# Fitting a nanobody to a helical face of a HemN C-terminal domain

How can a binder cover an oily surface without stranding the polar groups scattered across it? The target, a HemN C-terminal domain-containing protein from Crenobacter, poses this problem on a largely helical face. Its Phe, Leu, Met and Ala side chains share the site with Glu, His and Asn, which need either water or a hydrogen-bonding partner. Every structure and binding effect described here is computed, and none is measured.

Target sequence: MPYFVDTLIAGQQRPDEATRLRRQKFTLALLEALDECAVHGMPATLFINACTPYGLRPPDAERFLAELTGQGLIAACEGTLKITLAGQHQRAQLAAHLS

Starting nanobody: QVQLVESGGGLVQAGGSLRLSCAASGRTFSDSAMGWFRQAPGKEREFVAAISWNGGNTYYADSVKGRFTISRDNAKNTVYLQMNSLKPEDTAVYYCAASARRRGGILSVLALKYWGQGTQVTVSS

Predicted structure:
Amino acid sequence: MPYFVDTLIAGQQRPDEATRLRRQKFTLALLEALDECAVHGMPATLFINACTPYGLRPPDAERFLAELTGQGLIAACEGTLKITLAGQHQRAQLAAHLS
Amino acid sequence: QVQLVESGGGLVQAGGSLRLSCAASGRTFSDSAMGWFRQAPGKEREFVAAISWNGGNTYYADSVKGRFTISRDNAKNTVYLQMNSLKPEDTAVYYCAASARRRGGILSVLALKYWGQGTQVTVSS
Repeated sequence: MPYFVDTLIAGQQRPDEATRLRRQKFTLALLEALDECAVHGMPATLFINACTPYGLRPPDAERFLAELTGQGLIAACEGTLKITLAGQHQRAQLAAHLS
Repeated sequence: QVQLVESGGGLVQAGGSLRLSCAASGRTFSDSAMGWFRQAPGKEREFVAAISWNGGNTYYADSVKGRFTISRDNAKNTVYLQMNSLKPEDTAVYYCAASARRRGGILSVLALKYWGQGTQVTVSS
């Protein structure tokens, strides 16, 4: 069981299983996209705008990015998001866990 | 072999409009996200716009929102960028891009893995 995944969700005091799963899937989707565009990165504004269909308003999307940055999974430079080595490891763990 | 070929670039005066096209061949992208990037002299390549595989979601850089419109015609394996109210700051080489992922979630549009050769857009003041 990947403790890193549980730590990512455990920031919520009492998350139900559906909320935890949604966050895990969403985190995996972002990390996979960043892995595929690792050379150029992803504009943060593109991610934030894409979050609306998932019900994540811009301030919440910004907080989500800050959480991943604080965990060392992604980095931001001049508005561009890139995956880190730790993020690559988390992507692989999430992909295995959720398959 | 996969090819993405951009067309429709050129010289245009500020305030004008231009429509870019990107025809894909070598595989069908009708179930993959597609988009546009640009690179201006002395700047890093930046994201411009993206569209989901079914056309249901579109995404724009803040600098182009309200002026540019991305669309696609899956029957023609083609994506378009309508550029209105052009500014000198829009001067760049514009690149078409496509995702390798089929019918991925909404974020798969952001992973744009295939690239074209680019088309020059020059906006004179």

Numbering is sequential along each chain. All swaps are in the nanobody, and each step starts from the current lead, the best design so far.

At the outset, the nanobody's CDR3 loop makes most of the contacts. Its Ile106 lies against target Tyr54, Leu107 against target Ala29 and Phe47, and Leu110 against target Met42, Leu46 and Phe47. Its Arg101 forms a salt bridge with target Glu36.

## CDR3 and the neighbouring loops

Step 1 swaps Met34 to Thr and Ile106 to Pro. The modelled interaction gets stronger, and this becomes the current lead. Position 34 in CDR1 has no steady target contact either way. Pro106 still rests on target Tyr54, though without isoleucine's backbone hydrogen bond. Elsewhere, nanobody Arg45 gains a hydrogen bond to target His40, and nanobody Tyr59 meets target Asn49. Proline may stiffen the loop usefully, but the two swaps cannot be judged separately.

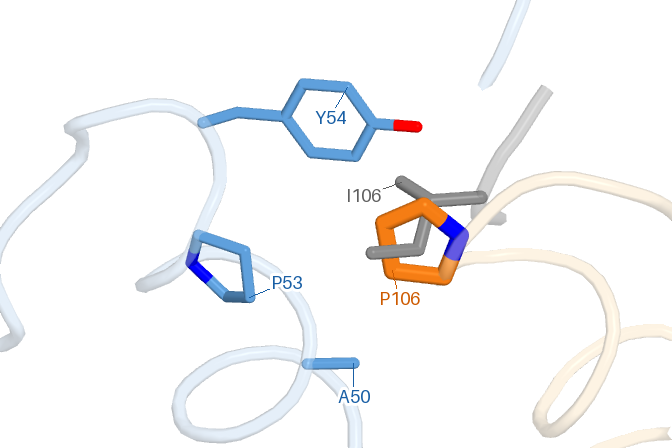
Ile106 to Pro beside target Ala50, Pro53 and Tyr54, with the old side chain gray, the new one orange and target residues blue. Throughout, dashed lines are the polar contacts of just the one model drawn; the text follows the consensus of the predictions, so the two can differ.

Step 2 tries Ser32 to Tyr in CDR1 and Asn57 to Ser in CDR2. The variant comes out far behind in the prediction, with no reliable docking arrangement. Neither original residue touches the target steadily, so the contacts offer no explanation.

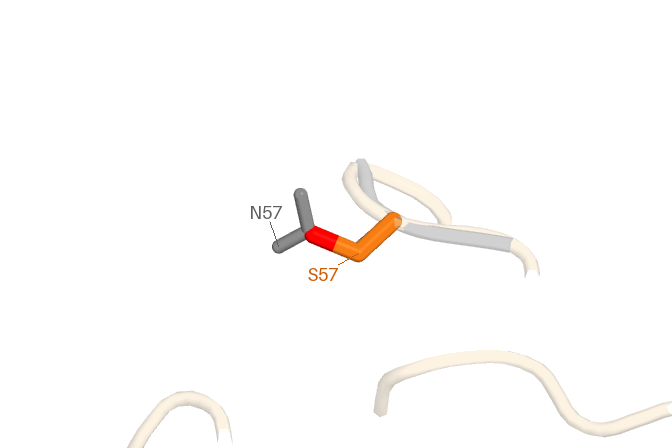
Asn57 to Ser, laid onto the earlier design's pose, with no target residue close enough to draw.

Step 3 changes CDR3 with Val109 to Phe, Leu112 to Phe and Lys113 to Val. The trio is expected to enhance affinity and is carried forward. Where the old residues only graze the surface, Phe109 settles on target Ala50 and Phe112 on target Leu46. Val113, like the lysine, just brushes target Glu36. Nanobody Leu107 reaches target Leu30, while Pro106 adds target Ala29 and a backbone hydrogen bond to Tyr54. The Arg101 salt bridge disappears, suggesting that broader nonpolar coverage can outweigh it.

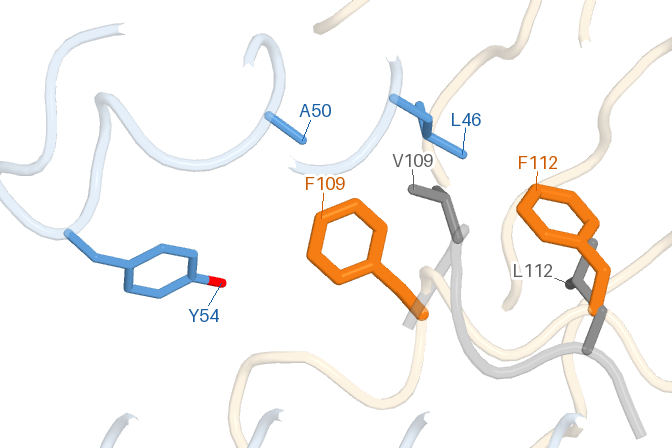
Val109 to Phe and Leu112 to Phe near target Leu46, Ala50 and Tyr54.

## Around target Leu46 and Phe47

Step 4 pairs Tyr59 to Glu in CDR2 with Leu110 to Phe. The result is expected to be a much weaker binder and cannot be placed with confidence. In the current lead, Tyr59 covers target Leu46, Asn49 and Ala50, while Leu110 nestles among target Met42, Leu46, Phe47 and Ala50. A charge may suit the first spot poorly, or a ring may crowd the second.

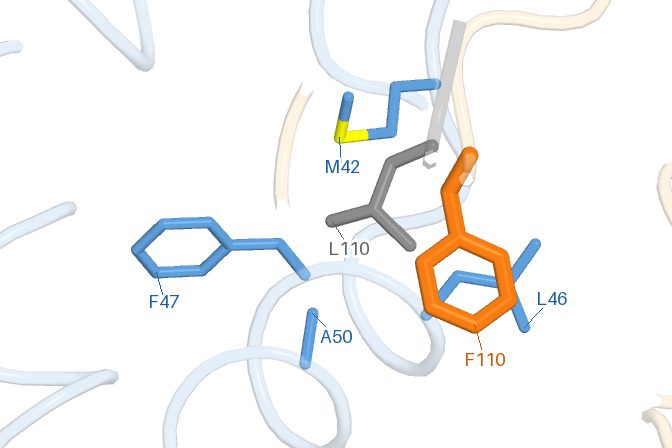
Leu110 to Phe among target Met42, Leu46, Phe47 and Ala50.

Step 5 combines Asn57 to Ser, Phe112 to Leu and Val113 to Ala. It underperforms badly in silico, leaving the pose uncertain. Positions 57 and 113 have little or no contact to lose, so removing the ring from target Leu46 is a plausible cause, though an unproven one.

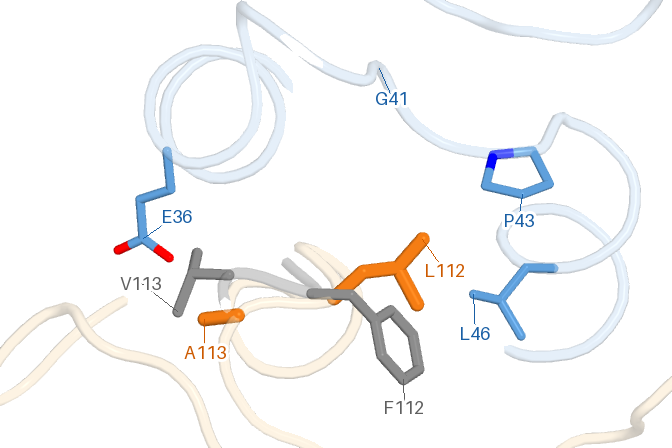
Phe112 to Leu and Val113 to Ala near target Glu36, Pro43 and Leu46.

With Tyr59 to Gly, Pro106 to Ile and Leu110 to Val in step 6, the modelled interaction gets much weaker and no dependable pose emerges. Glycine removes one side chain from target Leu46 and Ala50, and valine shortens another, probably leaving that patch underfilled. Any effect of losing the proline beside target Tyr54 is mixed in.

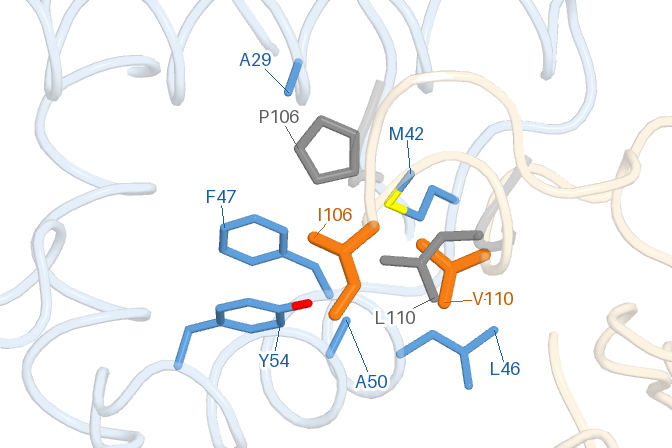
Leu110 to Val and Pro106 to Ile near target Ala29, Leu46, Phe47 and Tyr54.

Step 7 brings Tyr59 to Ser, Leu107 to Ala and Phe112 to Trp. These are expected to reduce affinity sharply, and the docking is again unresolved. The current lead's Leu107 spans target Phe26, Ala29, Leu30 and Tyr54, more than a methyl group is likely to cover. Serine also gives up the ring at 59, and tryptophan may be too bulky beside target Leu46.

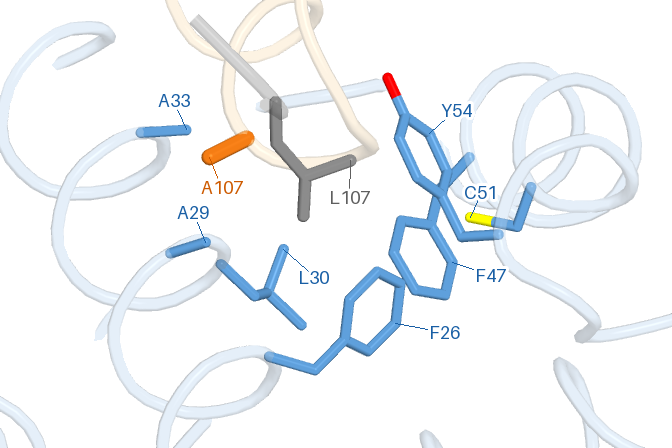
Leu107 to Ala, laid onto the earlier design's pose, near target Phe26, Ala29, Leu30 and Tyr54.

Step 8, with Tyr59 to Phe, Pro106 to Arg and Leu110 to Ile, comes out behind in the prediction. Ile110 keeps leucine's partners, and Leu107 gains target Phe47. However, Phe59 loses target Ala50, and Arg106 only skims target Ala29 and Tyr54, without the backbone hydrogen bond. Those losses may account for the decline.

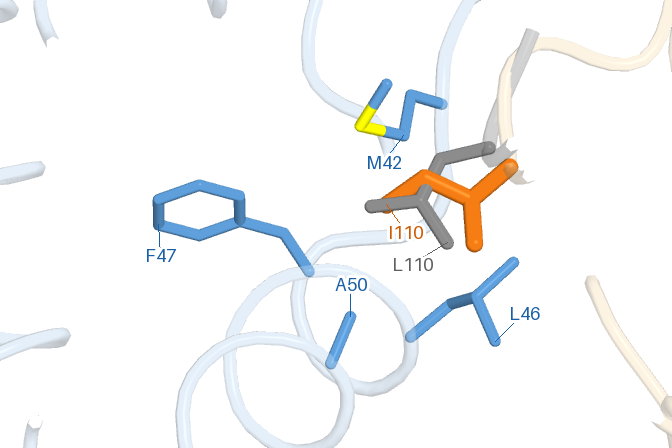
Leu110 to Ile against target Met42, Leu46, Phe47 and Ala50.

In step 9, Phe112 to Arg and Val113 to Pro make the modelled interaction far weaker, with no trustworthy placement. Arginine brings a charge where a ring covers target Leu46, and proline may distort the end of CDR3 near target Glu36.

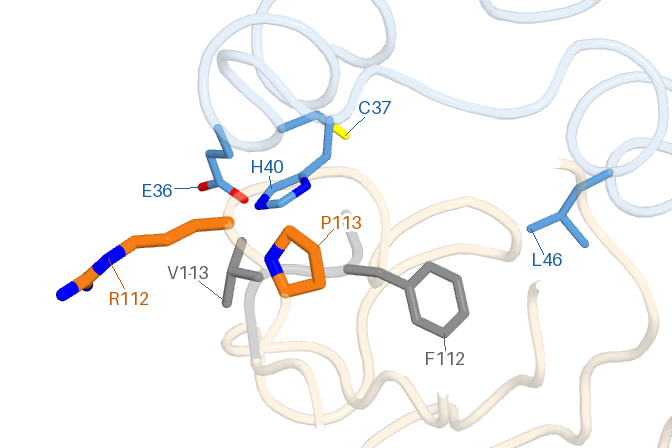
Phe112 to Arg and Val113 to Pro, laid onto the earlier design's pose, near target Glu36, His40 and Leu46.

## From target Phe26 across to Asn49

Step 10 makes the swaps Leu107 to Phe and Phe112 to Leu, and falls far behind in the prediction. Phe107 keeps target Phe26, Ala29 and Leu30, but trades Tyr54 for Phe47 and Cys51. Leu112 leaves target Leu46 and merely grazes Cys37, which nanobody Ala111 now contacts. Nanobody Tyr59 and Phe109 both lose target Ala50, and Pro106 loses its hydrogen bond. Moving the bulk seems to unseat neighbouring residues.

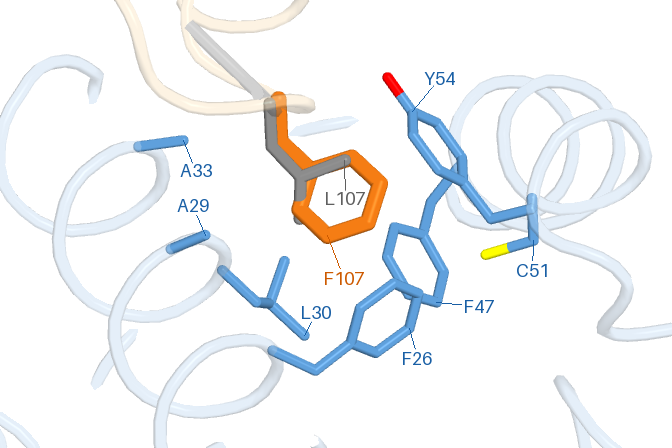
Leu107 to Phe among target Phe26, Leu30, Phe47, Cys51 and Tyr54.

Step 11 tests Tyr59 to Gln with Leu110 to Ile, and the design is expected to be a weaker binder. Gln59 hydrogen-bonds to target Asn49 and keeps Leu46, but loses Ala50. Ile110 holds only target Met42 and Leu46, while Leu107 shifts from target Tyr54 to Phe47. The new hydrogen bond apparently does not repay the lost packing.

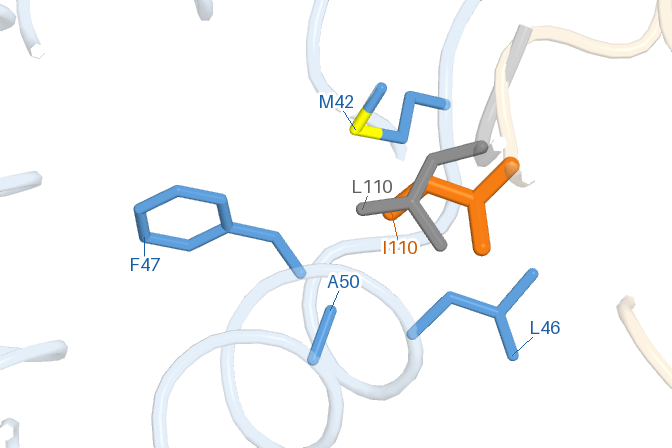
Leu110 to Ile beside target Met42, Leu46, Phe47 and Ala50.

Step 12 introduces Tyr59 to Leu, Leu107 to Met and Val113 to His. It underperforms by a wide margin in silico, and the pose moves. Leu59 exchanges target Leu46 for Pro53, Met107 loses target Tyr54, and Pro106's hydrogen bond breaks. His113 bonds to the backbone of target Glu36 and the Arg101 salt bridge returns, yet these polar gains do not compensate.

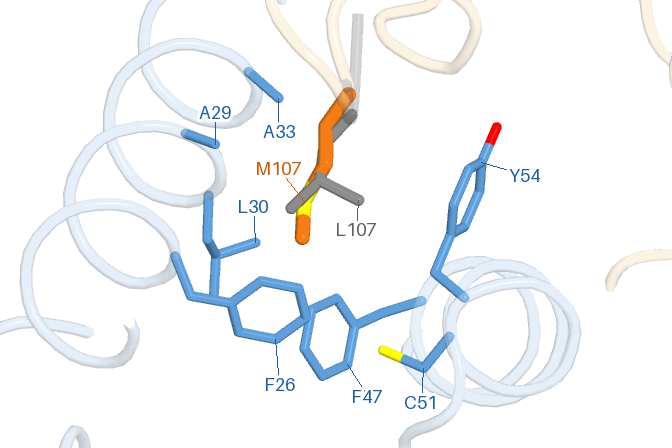
Leu107 to Met near target Phe26, Ala29, Leu30 and Tyr54.

Ser108 to Arg and Leu110 to Arg, in step 13, are expected to reduce affinity greatly, and no credible pose remains. Ser108 just touches target Glu36, so an arginine there could in principle find a partner. Position 110, however, faces nonpolar target residues, where burying a charge is probably costly.

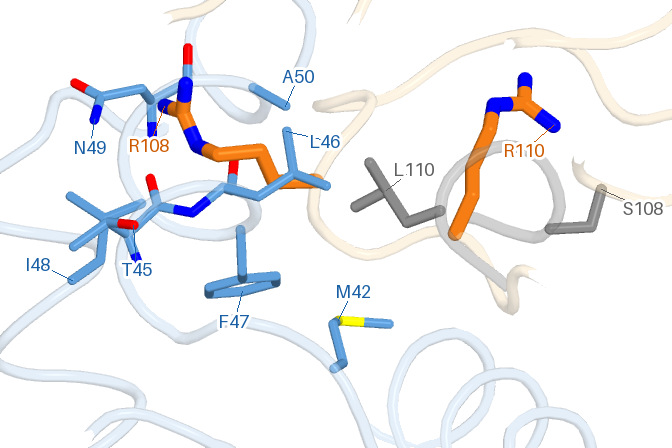
Leu110 to Arg and Ser108 to Arg, laid onto the earlier design's pose, near target Met42, Leu46, Phe47 and Ala50.

Step 14 swaps Ala111 to Pro and Val113 to Ser. The modelled interaction weakens severely and the docking becomes uncertain. Ala111 fits against target Ala33 and Glu36, where proline could disturb the loop's backbone. Val113 has only a glancing contact to lose, but its share is unknown.

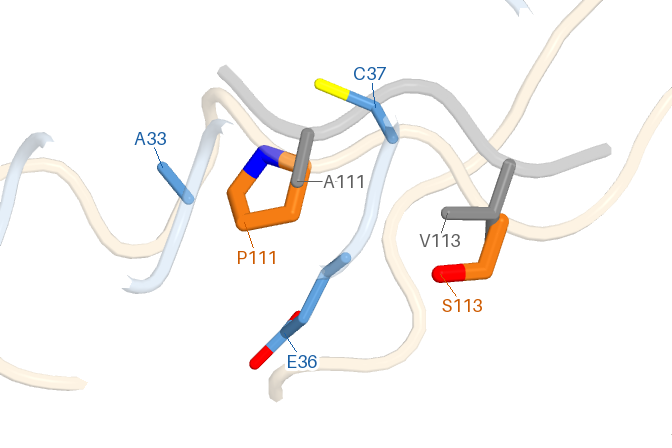
Ala111 to Pro and Val113 to Ser beside target Ala33, Glu36 and Cys37.

Step 15, Tyr59 to Met with Leu110 to Ile, underperforms in silico. Met59 loses target Leu46, and Ile110 loses target Phe47. Nanobody Leu107 again trades target Tyr54 for Phe47, Phe109 leaves target Ala50, and framework contacts rearrange. Steps 8, 11 and 15 share both Ile110 and the loss of Tyr59, so either could be responsible.

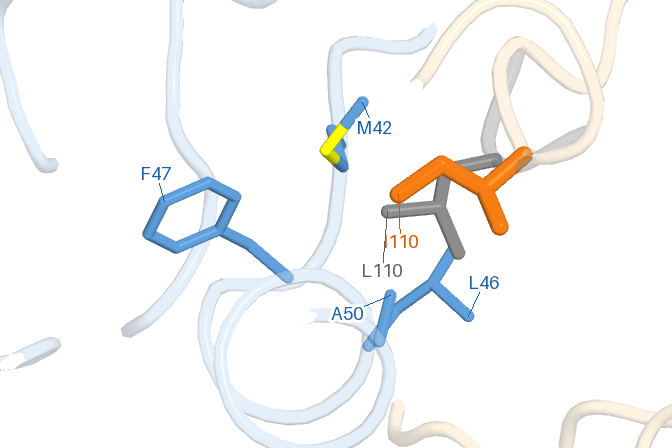
Leu110 to Ile with target Met42, Leu46, Phe47 and Ala50.

Step 16 combines Leu107 to Thr, Leu110 to Asp and Phe112 to Tyr. A far weaker binder is expected, with no convincing pose. All three swaps add polarity at nonpolar contacts, and aspartate would likely pay heavily for shedding water beside target Leu46 and Phe47.

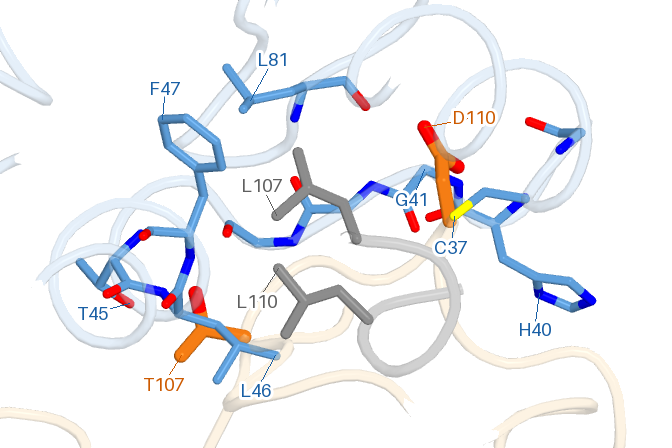
Leu107 to Thr and Leu110 to Asp, laid onto the earlier design's pose, near target Met42, Leu46 and Phe47.

## The rim near target Glu36

Step 17 makes the swaps Ser32 to Tyr and Ala100 to Ser. This design outperforms the current lead in silico and replaces it. Tyr32, like the serine, has no steady target contact. Ser100 in CDR3 newly brushes target Glu36, and nanobody Ala111 gains target Cys37. These small changes explain little, although the loop may sit better. Tyr32 also features in step 2, so its effect appears to depend on the residues that accompany it.

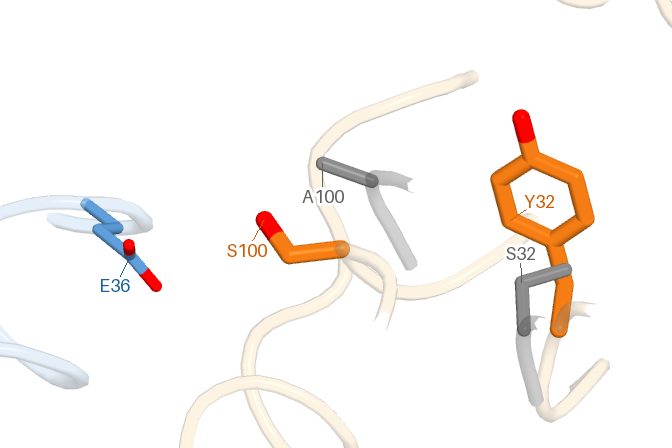
Ala100 to Ser and Ser32 to Tyr, with target Glu36.

Step 18 tries Ser100 to Ile and Gly104 to Ser, and the modelled interaction gets weaker. Ser104 forms a hydrogen bond to target Glu36, which glycine only grazes. Ile100 has no steady contact, though, and Ala111 loses target Cys37. An exposed hydrogen bond competes with water and may be worth less than that close fit.

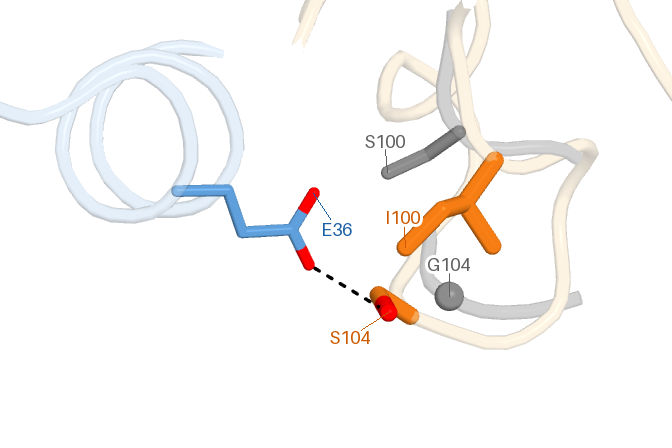
Gly104 to Ser and Ser100 to Ile, with target Glu36.

Step 19 swaps Asn54 to Asp, Asn57 to Ser and Gly105 to Ser. Predicted binding is essentially unchanged, so the current lead stays. Both CDR2 positions remain without steady contacts. Ser105 adds a hydrogen bond to the backbone of target Ala29, perhaps offset by nanobody Glu44 approaching the like-charged target Glu78. Ser57 is tolerated here, so it is not invariably disruptive.

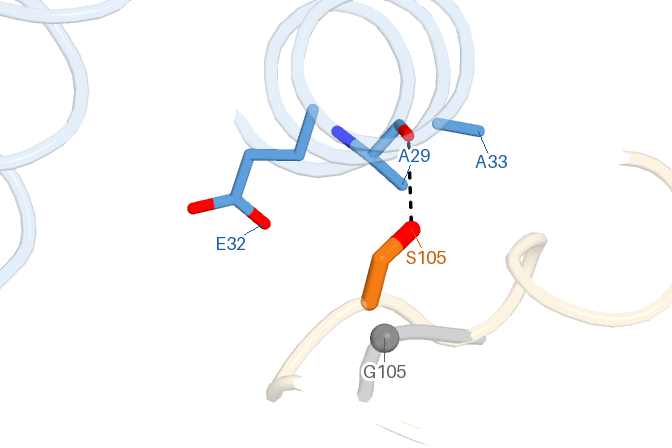
Gly105 to Ser near target Ala29, Glu32 and Ala33.

## The interface as a whole

The best design is that of step 17, carrying Tyr32, Thr34, Ser100, Pro106, Phe109, Phe112 and Val113. It comes out far ahead of the starting nanobody in the prediction, with a confidently modelled interface.

Final nanobody: QVQLVESGGGLVQAGGSLRLSCAASGRTFSDYATGWFRQAPGKEREFVAAISWNGGNTYYADSVKGRFTISRDNAKNTVYLQMNSLKPEDTAVYYCAASSRRRGGPLSFLAFVYWGQGTQVTVSS

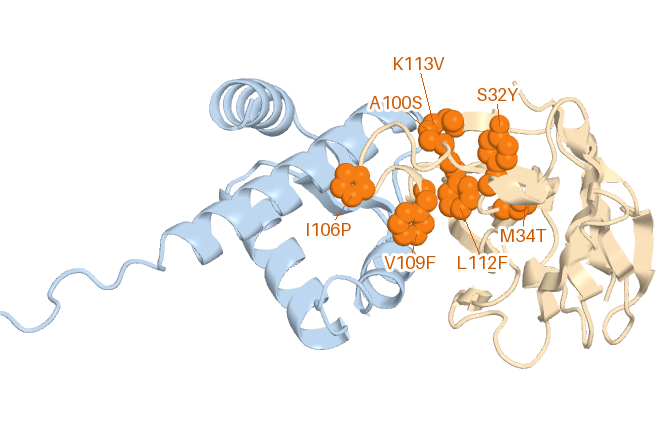
The whole final complex, with the target pale blue, the nanobody pale orange and side chains that differ from the start as orange spheres.

The predictions favor a closely fitted nonpolar CDR3, although swaps made in groups leave each residue's share uncertain. Leucine suits position 107, against target Phe26, Ala29, Leu30 and Tyr54, and position 110, against target Met42, Leu46, Phe47 and Ala50. Aromatic rings extend the cover, with Phe109 on target Ala50 and Tyr54, Phe112 on target Leu46, and Tyr59 across target Leu46, Asn49 and Ala50. Compact residues complete the fit: Pro106 by target Ala29 and Tyr54, and Ala111 against target Ala33 and Cys37.

Polar contacts belong at the edges, where nanobody Arg45 bonds to target His40 and Ser108 to target Glu36. The predictions disfavor designs that put charge into the nonpolar core, resize or rebranch its leucines, place proline at 111 or 113, or give up packing to gain a hydrogen bond or salt bridge.